# A nanobody against a Bacteroidota DUF5615 protein

The starting design is a 118-residue nanobody with no dependable modelled position on its target, a DUF5615 domain-containing protein from Bacteroidota, possibly one domain of a longer chain. Every structure and effect here is a prediction, and binding measurements play no part.

Target sequence: MKILLDENLPKQLKIDFGTDYYVKTVRDMDWLGKKNGELLGLIVFNGFDYFITIDKNLRHQQNLDRIELKIFLLLAVNNRRESLQVLVDKIKNKIKEGNLQKINEIS

Starting nanobody: QVQLQESGGGLVQAGGSLRLSCAASGSVDDIIIMGWYRQAPGKEREFVAAIFSSGSTNYADSVKGRFTISRDNAKNTVYLQMNSLKPEDTAVYYCAVLSHGGELEMYWGQGTQVTVSS

The predicted pose of the binder on its target:
């Protein structure tokens, strides 16, 4: 399973996912500065299954239903690893359950 | 608007080959990515391969070394050469196109059946 982390997330979250997942960041892929629609297209066409972000504006993006991608929107008080790493376990559990929406809010 | 026409599907024995084609028409000048997905019965649609306007390519791990994507820019046509086919490659294959003419839009073909018998 291939996961892309948005640029705002601490890269150390890659460790928290463990070795069962292929995890890259927007920075790893050299996709910094891509507009949101452009980024989503690149994510899909590079074979990523999941995109993880804190950008709440994604709730209002049109055309998401046309994209074969599942998005996790993290709802945390800040962007520090300590605050986000507990949410990683919730993401893993959600994936194992297999009942995902297009956008999955994790808090 | 972009319209997509797939062709090339069919029935083939394991170890055989097929070549899929997808011709794009309409507002084709803004196409930046062309690619293929597939969906087996009872499963979610999965990524197979993509070719970018830059010429770079990307493949799902399950098809690397067996499938080759290519593009004829003059005809706005993408091809998927599928070699060494296996029964697990059986699926409906969908052409997918990403265009960026001010807004990002993704278009899908109607699908073409590929069936690989043992």
């Amino acid at each position: 399973m291939k996961i892309l982390l948005d640029e705002n997330l601490p890269k150390q979250l890659k460790i928290d996912f463990g070795t069962d997942y292929y995890v890259k960041t927007v920075r790893d892929m050299d996709w910094l500065g891509k507009k949101n629609g452009e980024l989503l297209g690149l994510i899909v066409f590079n074979g990523f299954d999941y995109f993880i972000t804190i950008d709440k504006n994604l709730r209002h993006q049109q055309n998401l239903d046309r994209i074969e991608l599942k998005i996790f929107l993290l709802l945390a008080v800040n962007n520090r690893r300590e605050s986000l790493q507990v949410l990683v376990d919730k993401i893993k559990n959600k994936i194992k359950e297999g009942n995902l929406q297009k956008i999955n809010e994790i808090s | 608007q972009v319209q997509l026409q797939e062709s090339g599907g069919g029935l083939v024995q394991a170890g055989g080959s097929l070549r899929l084609s997808c011709a794009a028409s309409g507002s084709v000048d803004d196409i930046i990515i062309m690619g293929w997905y597939r969906q087996a019965p009872g499963k979610e649609r999965e990524f197979v391969a993509a070719i970018f306007s830059s010429g770079s390519t990307n493949y799902a791990d399950s098809v690397k070394g067996r499938f080759t994507i290519s593009r004829d820019n003059a005809k706005n046509t993408v091809y998927l050469q599928m070699n060494s086919l296996k029964p697990e490659d059986t699926a409906v294959y969908y052409c997918a196109v990403l265009s960026h003419g001010g807004e990002l839009e993704m278009y899908w073909g109607q699908g073409t059946q590929v069936t690989v018998s043992s």

Numbering runs sequentially along each chain and follows no antibody scheme. Each step makes substitutions in the binder and is compared with the template, the best design up to that point.

## The binder's three loops

Step 1 is I33L, and the predicted call is no difference. Leucine keeps the size and hydrophobicity of Ile33 in CDR1 but moves its branch away from the backbone. Neither version docks reliably, and the template stays.

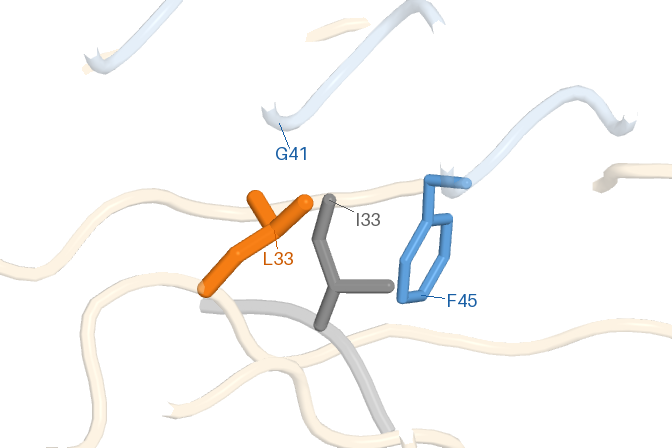
I33L near the target's Gly41 and Phe45, with the old side chain gray, the new one orange and target residues blue. Each close-up shows one of several predicted models, with close polar atoms joined by dashes; the text goes by what most predictions agree on, which may be fewer bonds.

In step 2, the F52Y/L98K/L104F change seems to hurt predicted binding. It adds a hydroxyl in CDR2 and trades two CDR3 leucines for a positive charge and an aromatic ring. The pose remains uncertain, so contacts cannot explain the setback.

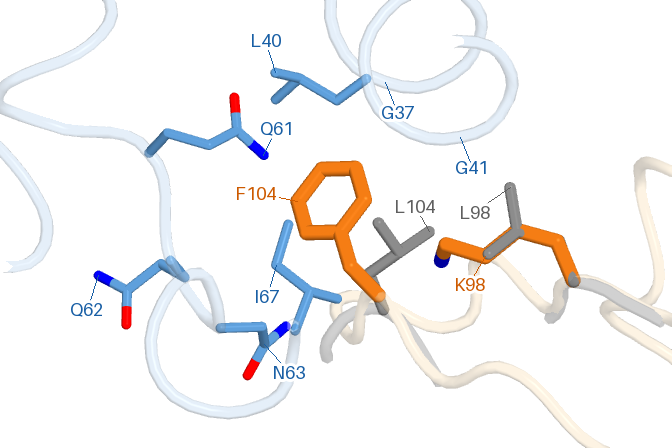
L104F and L98K, the old binder overlaid on the new pose, with target residues including Leu40, Gly41, Asn63 and Ile67.

Step 3 looks at I33V/L104D, which is predicted to reduce binding. Valine shortens the CDR1 side chain, while aspartate puts a charge in place of CDR3's Leu104. Losing hydrophobic surface may be costly, but no reliable pose is available to show it.

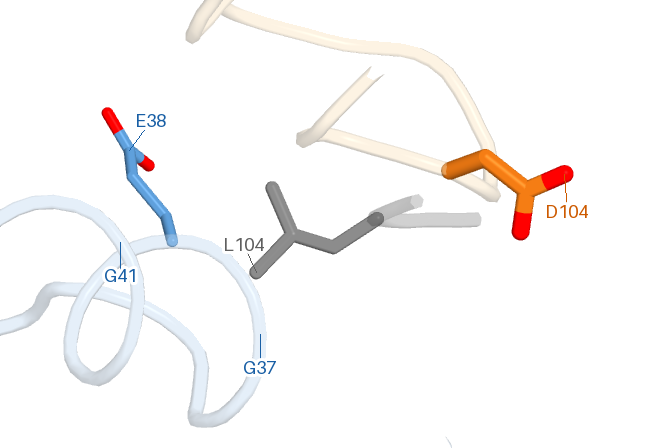
L104D with the target's Gly37, Glu38 and Gly41.

Assessed with M34V in step 4, the binder is predicted to perform like the template. A short, branched side chain replaces flexible Met34 of CDR1, a position that usually faces the nanobody's core. Docking stays unresolved, and methionine is retained.

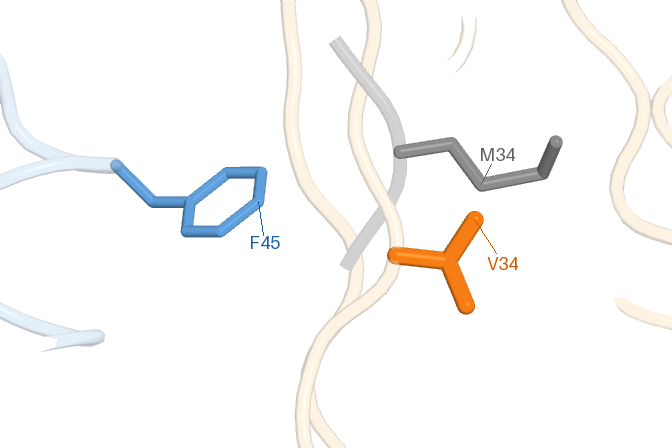
M34V with the target's Phe45.

For step 5, A50H, the predicted call is worse. A polar ring replaces the methyl group of Ala50 at the base of CDR2. Since the substitution comes alone, this position appears to prefer alanine, though the uncertain pose leaves the reason open.

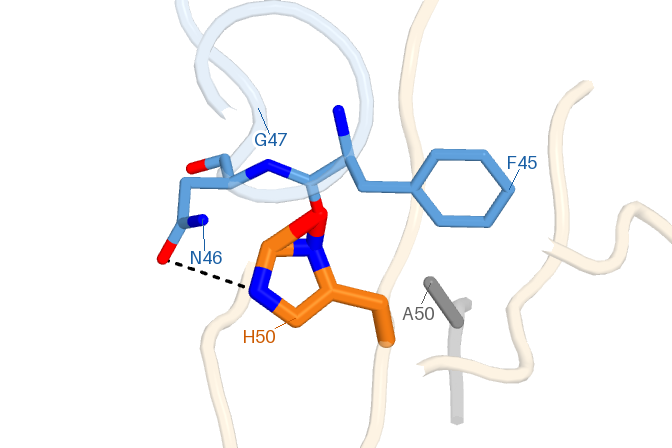
A50H with the target's Phe45, Asn46 and Gly47.

The N58T/L98Y change of step 6 seems to weaken modelled binding. Threonine replaces the Asn58 amide in CDR2, and tyrosine brings a larger, partly polar side chain to CDR3. Without a settled interface, their effects cannot be separated.

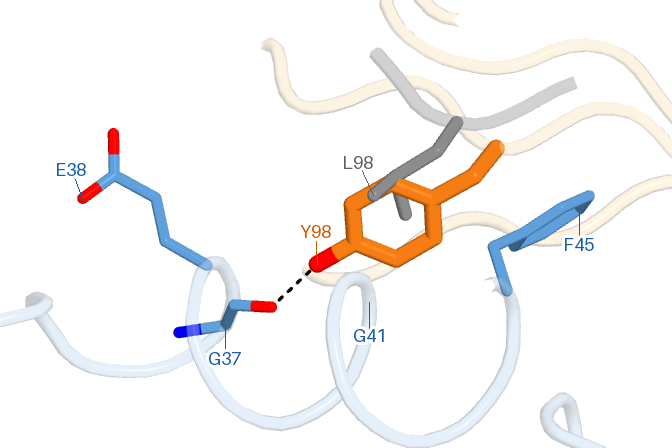
L98Y with the target's Gly37, Glu38, Gly41 and Phe45.

Step 7 examines I33Q/L98G/L104N, and the prediction is reduced binding. Three aliphatic side chains in CDR1 and CDR3 give way to two amides and a glycine. Less hydrophobic surface is again a plausible cause, with no trustworthy contacts to confirm it.

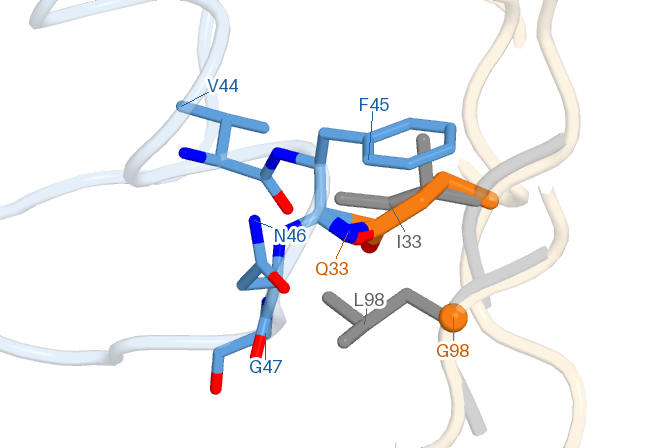
I33Q and L98G, the old binder overlaid on the new pose, with the target's Val44, Phe45, Asn46 and Gly47.

With I33T in step 8, the binder is expected to do about as well as the template. Threonine keeps the branching of Ile33 but is smaller and polar. In a binder that still has no defined pose, this tolerance says little, and the starting design remains the template.

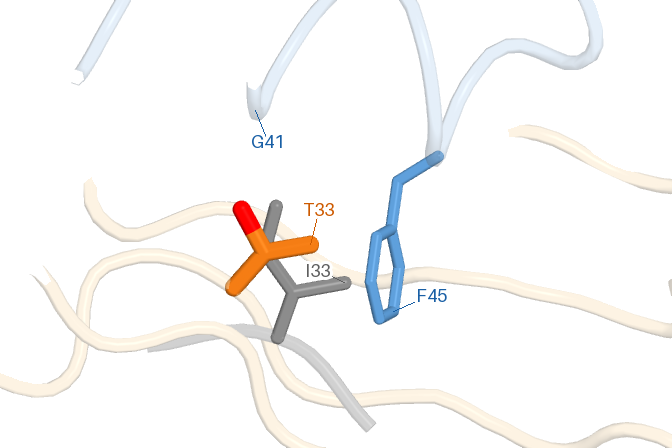
I33T with the target's Gly41 and Phe45.

## CDR2 and CDR3

Step 9 is N58D/E103Q/L104M, and the predicted call is far better. A defined pose appears. In CDR2, Asp58 hydrogen-bonds to the target's Trp31 and lies against its Leu42. In CDR3, Gln103 rests along the target's Asn63, Asp65 and Arg66. Met104 packs against the target's Leu40 and Ile67, and its backbone hydrogen-bonds to that of Asn63.

A carboxylate is a good acceptor for tryptophan's ring NH, neutral glutamine may sit more easily than glutamate beside the target's Asp65, and methionine can bend to fit a hydrophobic patch. These are inferences, and no single substitution can take the credit. All three enter the template.

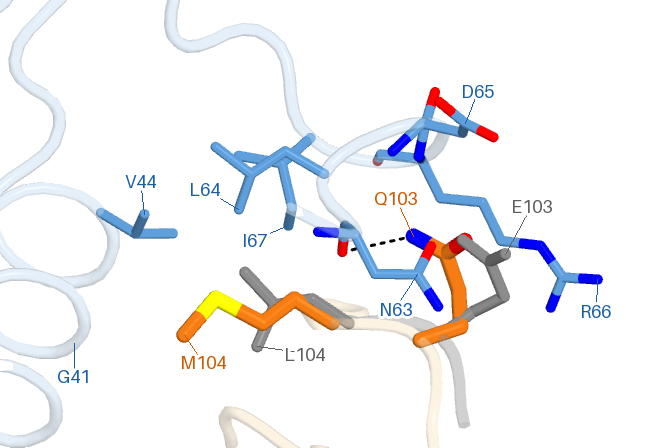
L104M and E103Q, the old binder overlaid on the new pose, with target residues including Val44, Asn63, Asp65, Arg66 and Ile67.

## The helix face and its flanking loops

In step 10, the I33L/M106A change seems to hurt predicted binding severely. In the template, Ile33 covers Gly41 and Phe45 on a target helix, and CDR3's Met106 also meets Phe45. The variant loses its defined pose. Alanine probably cannot reach the ring as methionine does, but leucine may share the blame, since its neutral result in step 1 came from an unsettled binder.

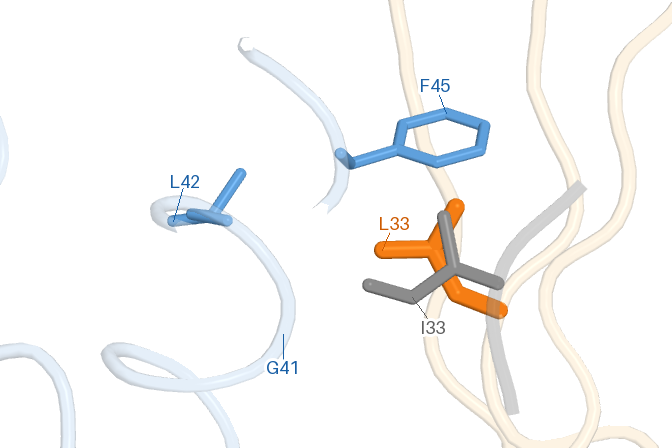
I33L with the target's Gly41, Leu42 and Phe45.

Step 11 looks at S54R/D58R/L98Q, predicted to reduce binding sharply. Beforehand, the binder's Ser54 grazes the target's Glu38, Asp58 bonds to Trp31, and Leu98 lies over Gly41 and Val44. Afterwards, docking is unreliable. Arginine at 58 cannot accept that hydrogen bond, and glutamine at 98 makes a hydrophobic contact polar; either could contribute.

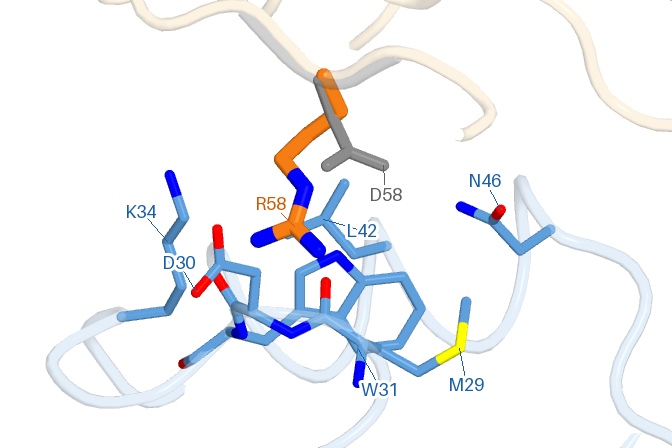
D58R, the variant overlaid on the earlier pose, with target residues including Trp31, Lys34 and Leu42.

Assessed with I33Y/M34L/D58I in step 12, the binder is predicted to fall far below the template. Tyrosine may be too large where Ile33 fits against the target's Gly41 and Phe45, and isoleucine cannot replace Asp58's hydrogen bond to Trp31. The binder's Met34 only brushes Phe45. No dependable pose survives to distinguish these possibilities.

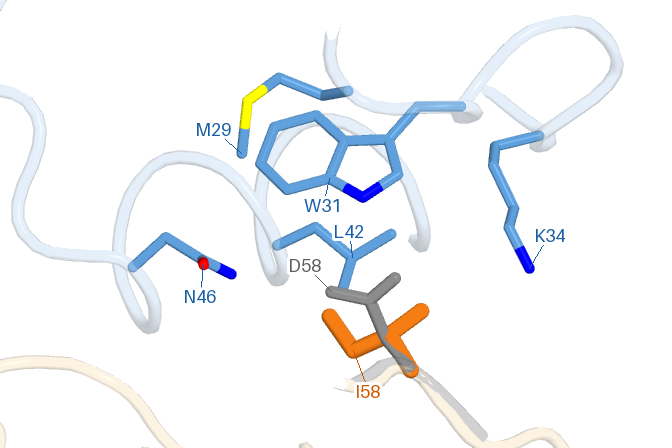
D58I, the variant overlaid on the earlier pose, with target residues including Met29, Trp31 and Leu42.

For step 13, G35S/G102L, the predicted call is far worse. Gly35 of CDR1 just touches the target's Phe45, and Gly102 of CDR3 just touches its Asn63. With side chains added, the pose becomes uncertain. Light contact need not mean spare room, and glycine also permits turns that other residues resist.

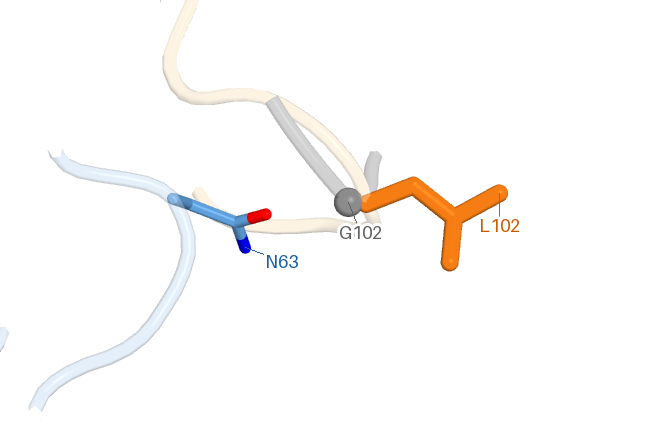
G102L with the target's Asn63.

The G35M/G102H change of step 14 seems to do great harm to modelled binding. The same glycines, at the edges of the target's Phe45 and Asn63, receive different side chains, and again the pose dissolves. At least one probably needs to stay small or flexible, but the paired substitutions do not reveal which.

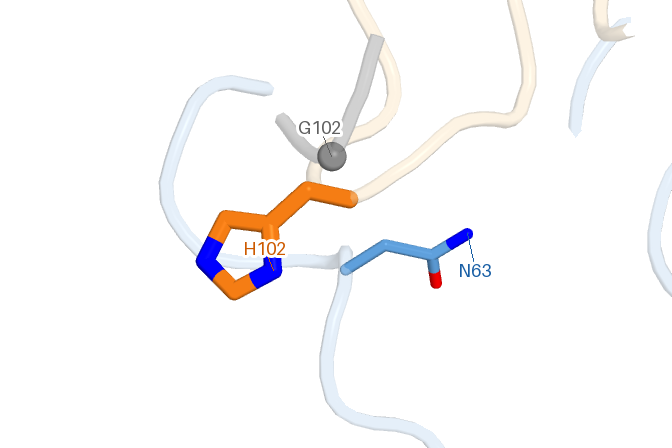
G102H with the target's Asn63.

Step 15 examines A50W/T57E/Q103D, and the prediction is much weaker binding. In the template, Ala50 sits against the target's Phe45, Thr57 skims Lys34, and Gln103 follows Asn63, Asp65 and Arg66. The variant has no settled placement. Tryptophan may crowd Phe45, consistent with histidine's poor showing at 50, while aspartate at 103 may repel the target's Asp65.

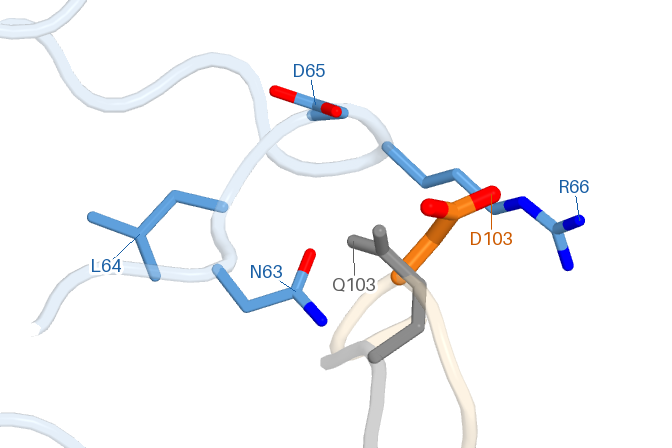
Q103D, the variant overlaid on the earlier pose, with the target's Asn63, Leu64, Asp65 and Arg66.

## The rim of the interface

With F52L in step 16, the binder is predicted to outperform the template. Leu52 in CDR2 packs against the target's Glu38 and Leu42, as phenylalanine did, and the binder's Ile33 now reaches Leu42 as well. The smaller side chain may let the helix settle more snugly. The gain comes even though Asp58 loses its bond to Trp31 and its packing on Leu42, and Gln103 no longer rests on Asp65. Leu52 is carried forward.

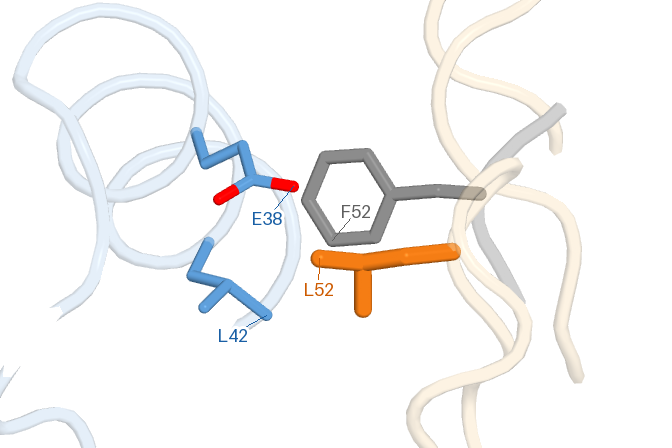
F52L with the target's Glu38 and Leu42.

Step 17 is G35S/D58E, and the predicted call is far worse. In this template, Gly35 grazes the target's Phe45, and Asp58 only brushes Trp31 and Asn46. The variant cannot be placed reliably. Glutamate keeps the charge but extends it farther. Every variant that alters Gly35 has fared badly, which suggests crowding near Phe45, though that substitution never comes alone.

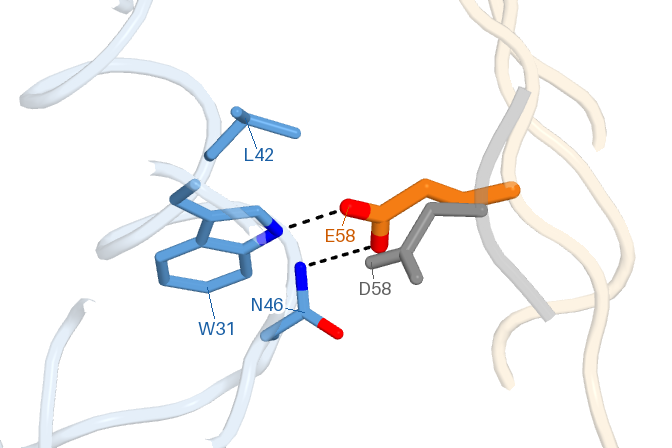
D58E with the target's Trp31, Leu42 and Asn46.

In step 18, the V97I/H100N change seems to help predicted binding. In CDR3, Ile97 touches the target's Phe45 as lightly as valine did, and Asn100 keeps histidine's hydrogen bond to the target's Asn63. Elsewhere, Asp58 regains its bond to Trp31, and Gln103 its packing on Asp65. The local contacts do not explain the gain, which may reflect a better-seated loop. Both substitutions join the template.

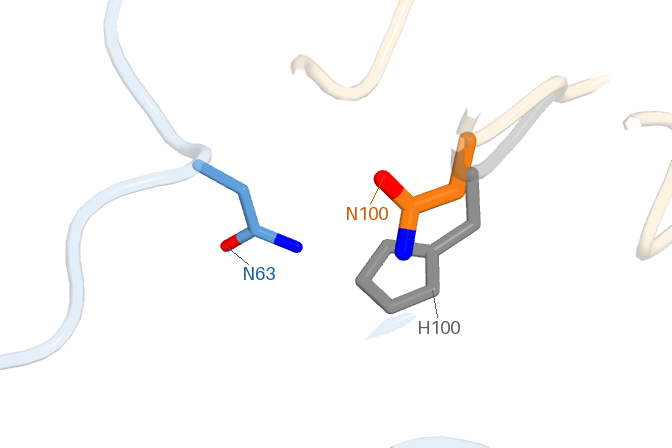
H100N with the target's Asn63.

Step 19 looks at I32L, predicted to leave binding about unchanged. Ile32 of CDR1 makes only glancing contact with the target's Gly41, and leucine makes no consistent contact. That touch appears to matter little, and isoleucine stays.

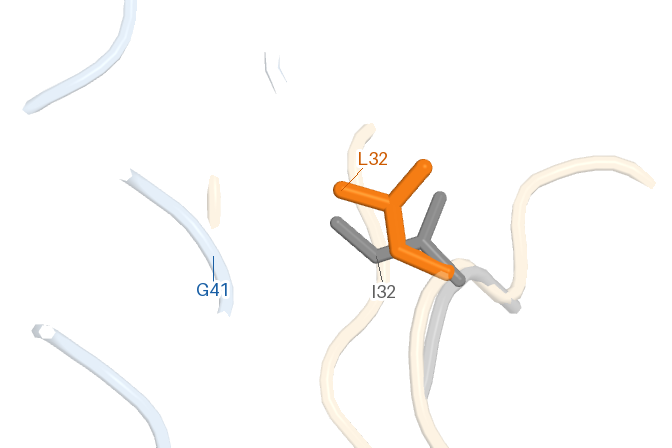
I32L with the target's Gly41.

## The assembled interface

The best design overall comes from step 18 and carries F52L/N58D/V97I/H100N/E103Q/L104M. It is predicted to bind far better than the start, with a well-defined interface.

Final nanobody: QVQLQESGGGLVQAGGSLRLSCAASGSVDDIIIMGWYRQAPGKEREFVAAILSSGSTDYADSVKGRFTISRDNAKNTVYLQMNSLKPEDTAVYYCAILSNGGQMEMYWGQGTQVTVSS

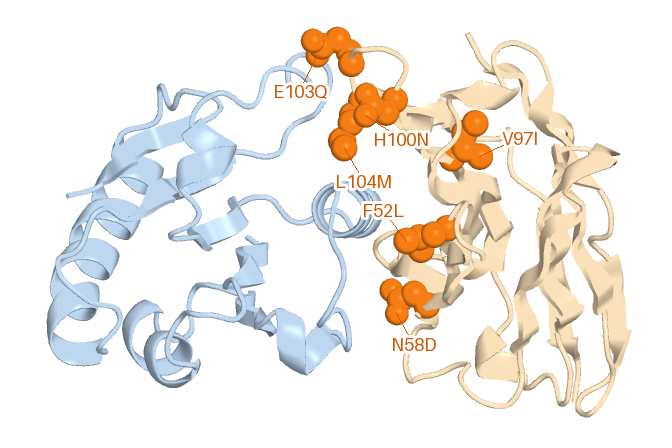
The whole final complex, target pale blue and binder pale orange, with side chains that differ from the start as orange spheres.

The predictions favor a close hydrophobic fit around the target's Phe45. The binder surrounds that ring with Ile33, framework Tyr37 and Phe47, Ala50, Ala96 and Met106, and Tyr37 also hydrogen-bonds to its backbone. Aliphatic side chains cover the rest of the helix face: Ile33 over Gly41 and Leu42, Leu52 against Glu38 and Leu42, Leu98 over Gly41 and Val44, and Met104 against Leu40, Val44 and Ile67.

At the edges, the models favor polar partners. On one side, the binder's Ser54, Ser56 and Asp58 hydrogen-bond to the target's Glu38, Lys34 and Trp31, respectively. On the other, Asn100 and the Met104 backbone bond to the target's Asn63, Gln103 bonds to the backbone of Gln62 and Asp65, and Glu105 forms a salt bridge with Arg66.

Single substitutions support leucine over phenylalanine at binder position 52 and alanine over histidine at 50. On the less direct evidence of combined changes, the predictions favor keeping Gly35, Gly102, Asp58 and a neutral amide at 103, and avoiding bulky rings at 33 and 50, polar or charged side chains at 98 and 104, and a shortened side chain at 106.